Nanobody design against an ArpU family transcriptional regulator

Target sequence: MNDLGLLYSDDQVNAAITESQKILKSYRQLKVLKKIKFPNIKSPTFSDMPRGGNGKVDSHLSAYINVISRIEQIERCVARCELLQSIILQHKYLDDTTYPQWKLAEMSGYSVRRYNDYLNSALLQFASAYRVL

Starting nanobody sequence: DVQLVESGGGLVQPGGSLRLSCAASGDISIFAILGWYRQAPGKQRELVATILGSGRTIYADSVKGRFTISRDNAKNTVYLQMNSLRPEDTAVYYCNAQRNLLLGPDENYWGQGTLVTVSS

The two are predicted to dock like this:
Amino acid sequence: MNDLGLLYSDDQVNAAITESQKILKSYRQLKVLKKIKFPNIKSPTFSDMPRGGNGKVDSHLSAYINVISRIEQIERCVARCELLQSIILQHKYLDDTTYPQWKLAEMSGYSVRRYNDYLNSALLQFASAYRVL
Amino acid sequence: DVQLVESGGGLVQPGGSLRLSCAASGDISIFAILGWYRQAPGKQRELVATILGSGRTIYADSVKGRFTISRDNAKNTVYLQMNSLRPEDTAVYYCNAQRNLLLGPDENYWGQGTLVTVSS
């Protein structure tokens, strides 16, 4: 049940996969940004309301909320995939450790070819989850 | 475009309670960030409460423990339960919805505001 069963063009499928890859590749960058740029948000800080119109505090909090919102959107979309696909995306894109493809296939228990088929399926499921929620 | 309409504001005595509602013209489940801001006369607009798509909530320190943000996706409505109101809570309260597109430009929507007056 390969290409002849699809109602979408190869270009549409490739675009969805590329879109998902671009989004998922940003995850580790967002996690680093959260740790480096906003280390004091969760510590006891001067976080009262601005006094005398100091908008700088509001701007910093808004940026933090944006970063954690993007992280959580990615995690939510991965979690909406089927179990196998979500595990594949977790290890490839979300884990702190970056693994080479041969290691990812080994961890899955599949051949590299079979692993790649499931990875492409996972990227399509991710795109569907992102485009809806 | 999504339209947001706040309601539930009014005059209330110190120590009283109000529940603000924000009705959206569309599906609020697509918004990564839903929140309430307020602006008192002559002051900057400030964050009051935020609820993320995950359900995580974030509150300004000045309202923590007194205000509760919630959402009802079936009704496309965001709520702010305000308890133990103080005169310093007097402000126009604005509903905000943000759709942080992971690719493309962010979308940011504001309501017109509802006035809350806390006075004897």

The site on the ArpU family regulator was mostly helical. In the starting model, the binder's CDR1 and CDR2 lay along target residues I65 to R76, while CDR3 reached target E19, K22, I23, R70, Q73 and Y130. Numbering runs sequentially along each chain, not by an antibody scheme, and all mutations are in the binder. Structures were predicted and each mutation's effect was inferred from a computed score for the interface, so nothing here was measured. Each round was compared with the working design, the best up to that point.

Round 1, I33R/L101Y, scored below the starting design. Binder I33 in CDR1 had packed against target I65 and S69, while L101 in CDR3 only grazed target R70 and Y130. The variant could not be placed reliably. Arginine may suit the nonpolar I65 poorly, but the two mutations were not separated.

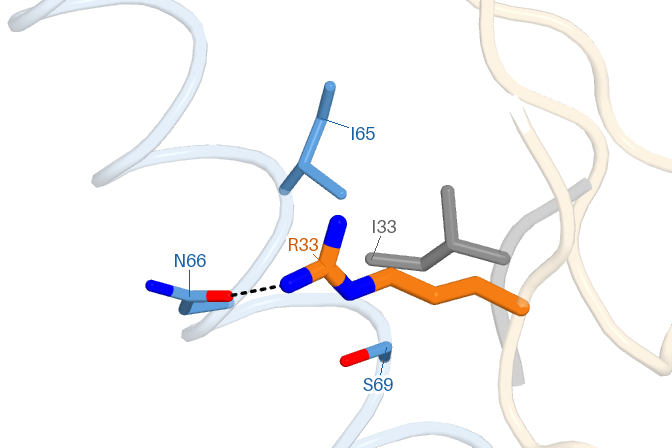
I33R near target I65, N66 and S69, with the old side chain gray, the new one orange and target residues blue. Only one of the repeated predictions is pictured each time, with dashes for its possible hydrogen bonds; the text follows the consensus of the predictions, so the two can differ.

Round 2 tried L103F in CDR3, and the modelled interaction got weaker. The leucine had rested on target E19, K22 and I23, with a backbone hydrogen bond to Y130. The phenylalanine lay on target A16 instead, in a shifted pose where binder L102 lost its packing on R70 and its own backbone bond to Y130. The ring apparently unsettled its neighbor.

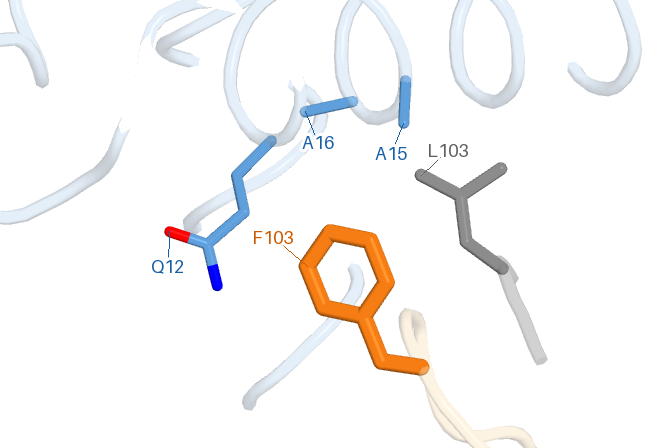
L103F near target Q12, A15 and A16, with the old binder overlaid on the new pose.

In round 3, T50W was predicted to impair binding severely. This CDR2 threonine had made only marginal contact with target I65, and the variant had no dependable pose. There may be too little room here for tryptophan.

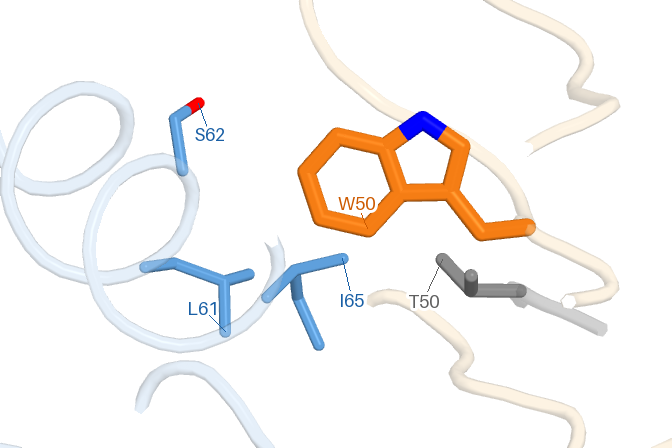
T50W beside target L61, S62 and I65.

L102D, in round 4, was computed to be unfavorable. This CDR3 leucine had packed against target I23, R70, Q73 and Y130, and its backbone hydrogen-bonded to Y130. The variant's placement was uncertain. Despite the nearby R70, a short, charged side chain probably could not replace that nonpolar packing.

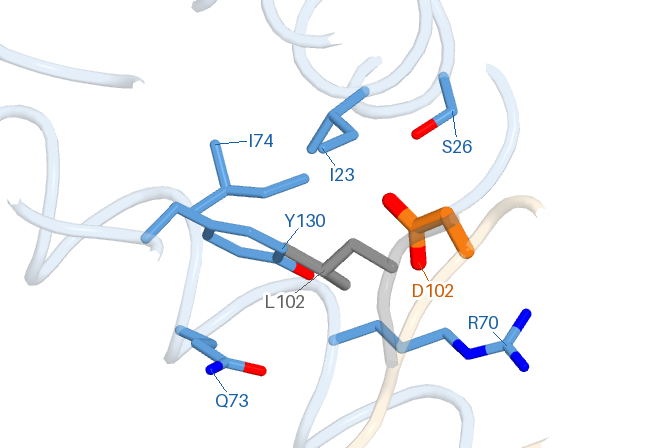
L102D with target residues including I23, R70, Q73 and Y130.

Round 5 combined S54D/L103R and was far inferior by the score. Binder S54 in CDR2 had hydrogen-bonded to target E72, and L103 had lain against target E19, K22 and I23. No reliable pose emerged. Aspartate might repel E72, and arginine would bring positive charge near K22, but either mutation could have been responsible.

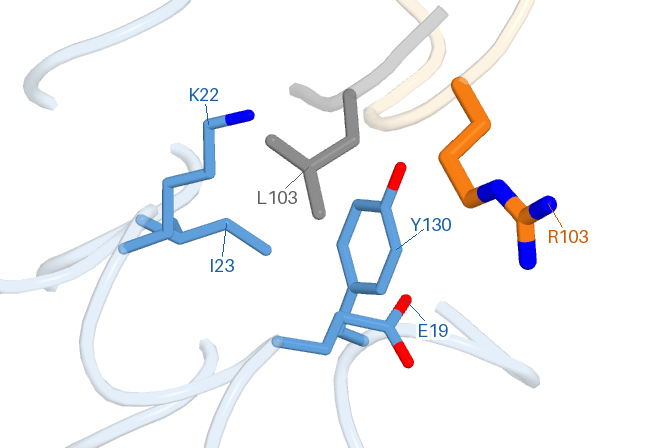
L103R near target E19, K22, I23 and Y130, with the variant overlaid on the earlier pose.

With L52N in round 6, the modelled interaction weakened. Binder L52 in CDR2 had packed on target I68, a pairing of two aliphatic side chains. Asparagine is similar in size but polar, so it probably served that contact less well, though the pose was too uncertain to show this.

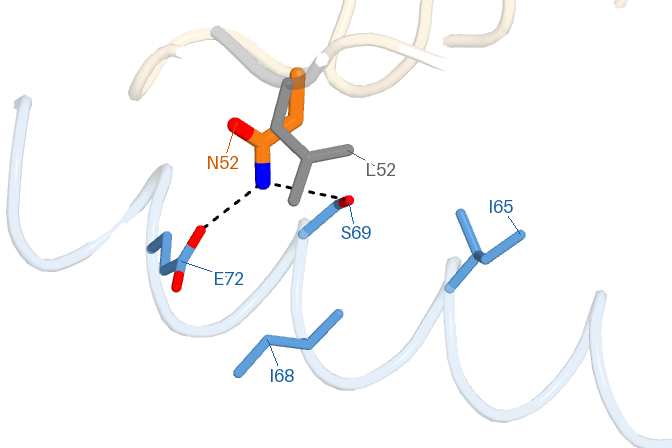
L52N beside target I65, I68, S69 and E72.

Round 7, I30V/L52E, scored far below the working design. Binder I30 in CDR1 had only brushed target V132 and L133, and the variant could not be positioned with confidence. Glutamate at 52 would put a charge against target I68 and near the acidic E72. That is a plausible cause, although I30V may have contributed.

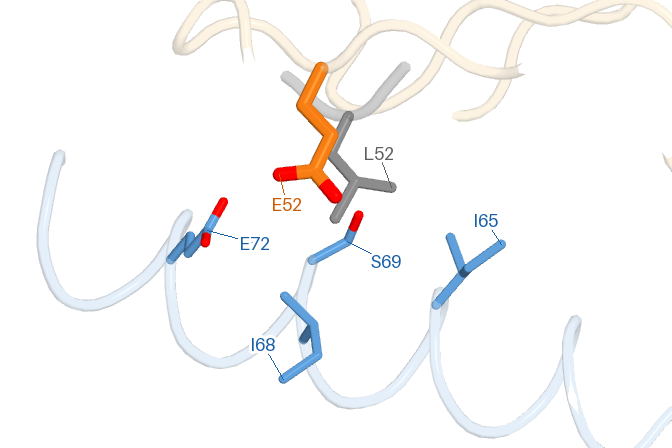
L52E beside target I65, I68, S69 and E72.

For L52W in round 8, the computed effect was strongly unfavorable. No trustworthy pose replaced the leucine's contact with target I68. Tryptophan is also largely hydrophobic, which suggests that size and shape mattered here as well.

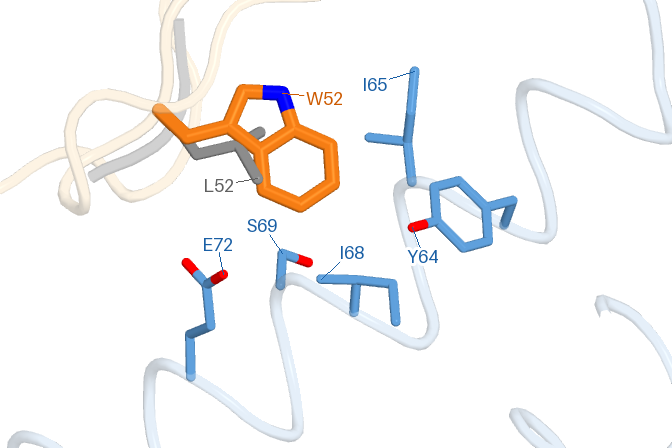
L52W among target Y64, I65, I68, S69 and E72.

Round 9 paired L52Y/L102M, and predicted binding was much impaired. Both leucines had made nonpolar contacts, L52 with target I68 and L102 with a patch including target I23 and Y130. Tyrosine is bulkier and methionine more flexible, but with the pose unresolved and both changed together, the cause was unclear.

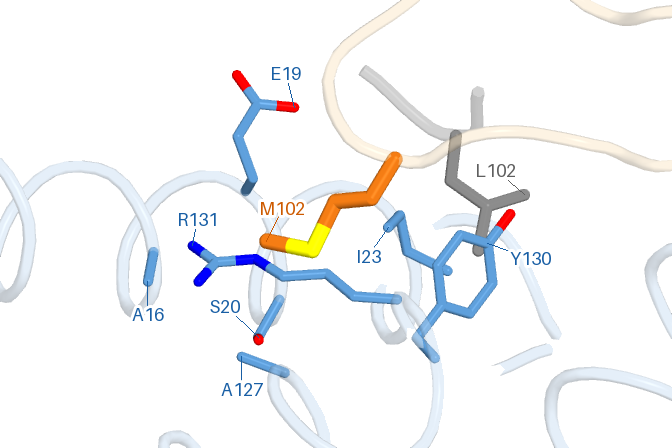
L102M with target residues including A16, I23, A127 and Y130.

L52F followed in round 10 and was inferior by the score, again without a reliable pose. Even a wholly nonpolar ring did not stand in for leucine against target I68. Taken together, the variants at 52 suggested a preference for a medium-sized aliphatic side chain.

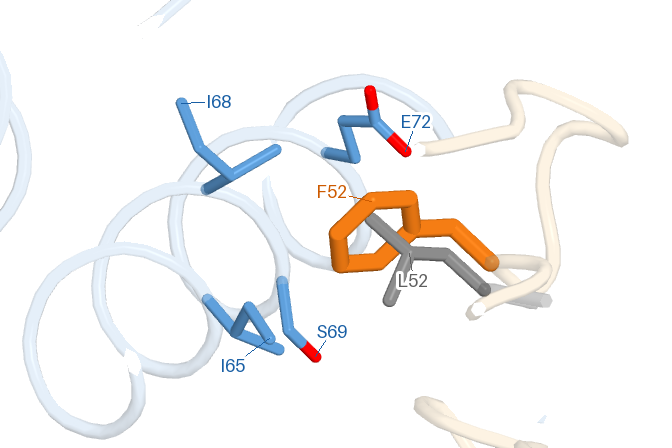
L52F beside target I65, I68, S69 and E72.

In round 11, S54Y weakened the modelled interaction. The serine had both touched and hydrogen-bonded to target E72, and the variant's position was uncertain. Tyrosine keeps a hydroxyl but holds it much farther from the backbone, perhaps too far for the same bond.

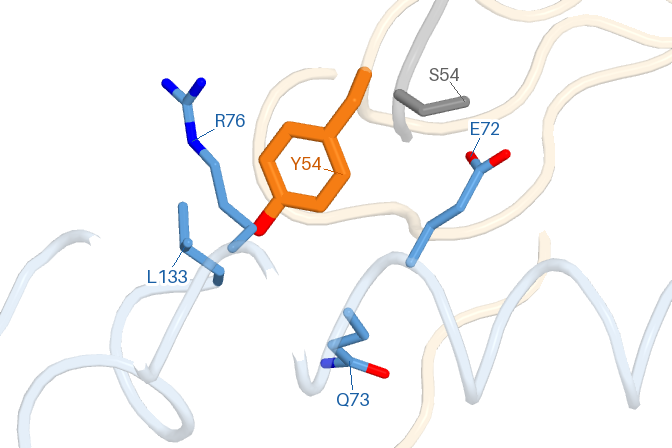
S54Y near target E72, Q73, R76 and L133.

Round 12 introduced L101F, which scored below the working design. The leucine had been at the fringe of target R70 and Y130. The phenylalanine made a backbone hydrogen bond to R70, but binder G53 lost its backbone bond to target R76. The ring gained no packing of its own, which may be why the exchange did not pay.

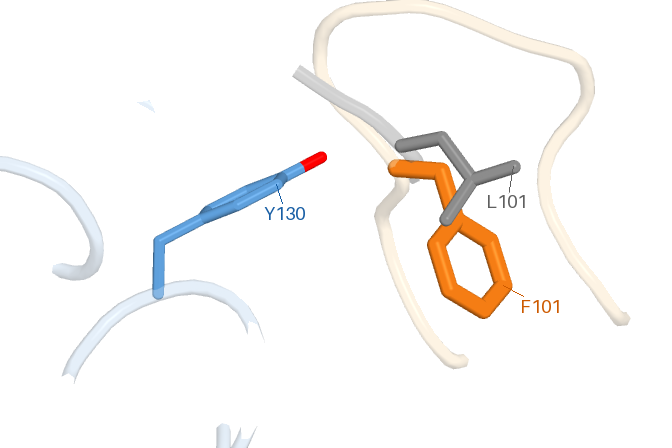
L101F next to target Y130.

L101Y/L103F, in round 13, was predicted to impair binding. Binder Y101 made no consistent target contact. F103 lay against target E19 but lacked the leucine's contacts with K22, I23 and Y130, and binder L102 lost its backbone bond to Y130. As in round 2, the loop seemed to give up more than it gained.

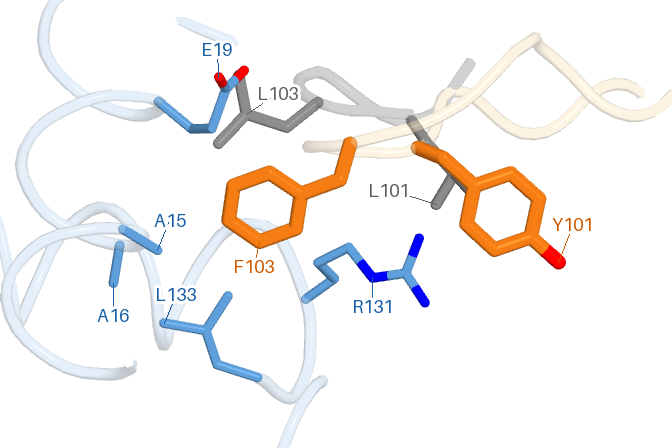
L101Y/L103F near target A15, A16, E19, R131 and L133, with the old binder overlaid on the new pose.

Round 14 changed CDR1 with A32Y/I33Q and was computed to be unfavorable. Binder Y32 added target S69 to the alanine's contact with Q73. Q33 hydrogen-bonded to target N66 and S69 but gave up the isoleucine's packing on I65. The pose shifted, bringing binder I58, D61 and L102 onto target P44, F46 and A16, respectively. Meanwhile L102 left target I23 and R70, and binder G53 lost its bond to R76. The new contacts apparently did not cover those losses.

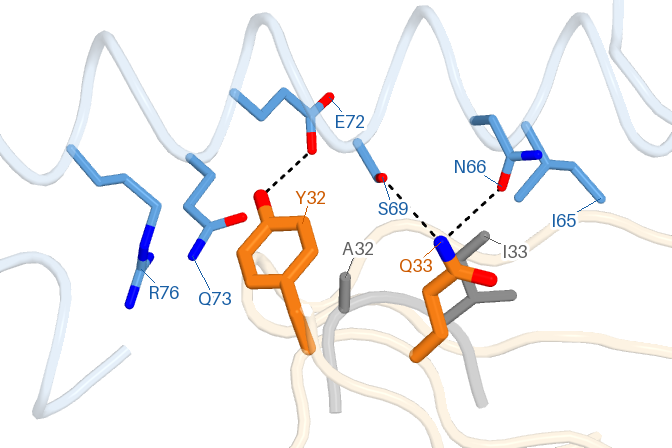
A32Y/I33Q with target residues including I65, N66, S69 and Q73.

Round 15 changed CDR3 with N100Y/L102F, and the modelled interaction became much stronger. Binder N100 had packed on target R70 and made a backbone hydrogen bond to Q73. Y100 instead hydrogen-bonded to S69 and packed against S69, R70, Q73 and Y130. F102 kept the leucine's packing on target I23 and Y130, gave up R70, Q73 and the backbone bond, and spread over A16, E19, S20, A127 and R131. Tyrosine suits a partly polar surface, while small residues such as alanine and serine can leave room for a phenyl ring. This broader coverage probably explained the gain, though neither mutation was tested alone.

Elsewhere, binder R56 gained a hydrogen bond to target Y64 but approached the like-charged K34, and binder D61 met target T45. Binder A32 and L103 lost contact with target Q73 and I23, respectively. N100Y/L102F became the working design.

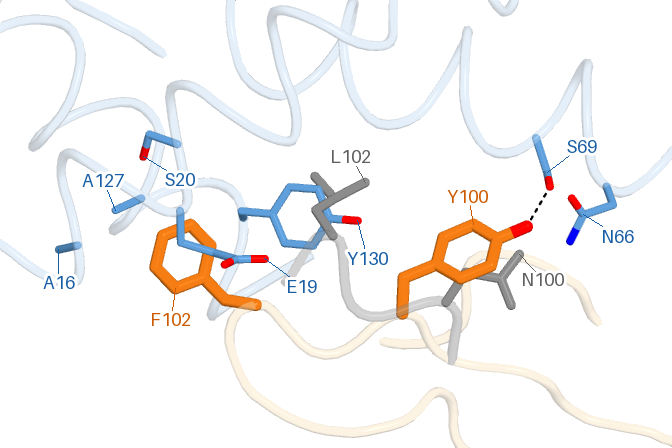
N100Y/L102F with target residues including A16, S20, S69, A127 and Y130, with the old binder overlaid on the new pose.

Round 16 applied L103F to this new working design and scored above it. Binder L103 had by now packed only on target E19. The phenylalanine kept that contact and added A15, while binder D61 lost its contact with target T45. The same mutation had been unfavorable in round 2. With F102 now covering target I23, position 103 probably had less to lose and could extend along the helix. The mutation was kept.

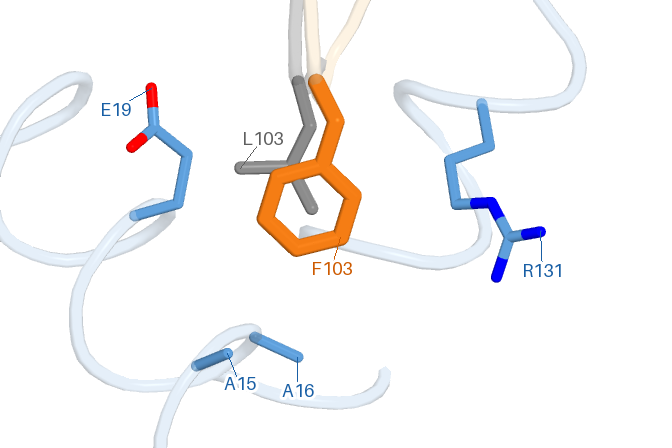
L103F beside target A15, A16, E19 and R131.

The best design overall carried N100Y/L102F/L103F. It was far superior to the start by the score, and its interface was predicted with confidence.

Final nanobody sequence: DVQLVESGGGLVQPGGSLRLSCAASGDISIFAILGWYRQAPGKQRELVATILGSGRTIYADSVKGRFTISRDNAKNTVYLQMNSLRPEDTAVYYCNAQRYLFFGPDENYWGQGTLVTVSS

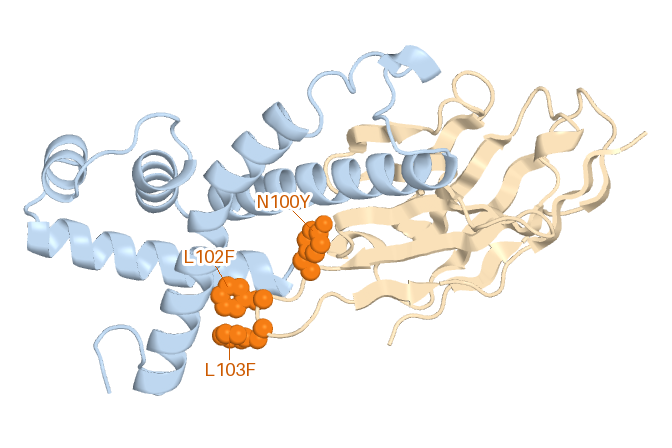
The whole final complex, with the target pale blue, the binder pale orange and side chains that differ from the start as orange spheres.

For this target, the predictions favor an aromatic CDR3. Binder Y100 supplies a ring and a hydrogen bond around target S69, R70, Q73 and Y130, and F102 covers the patch formed by A16, S20, I23, A127 and their neighbors. Phenylalanine at 103, against target A15 and E19, was favored only once that pair was present. The rest of the modelled interface rests on aliphatic side chains, with binder I33, L47, L52 and I58 along target L61, I65 and I68. Polar links complete it: binder S54 and R56 pair with target E72, and binder D106 with target R70.

On the starting background, the predictions disfavored polar or aromatic replacements for binder L52, tryptophan at 50, tyrosine at 54, aspartate at 102 and rings at 101. Replacing I33 and putting an acid at 54 also look risky, though both were tried only alongside other mutations. New contacts were a poor bargain when they displaced L102's existing ones in rounds 2 and 14, whereas the broad aromatic packing of Y100 and F102 appeared to repay the rearrangement.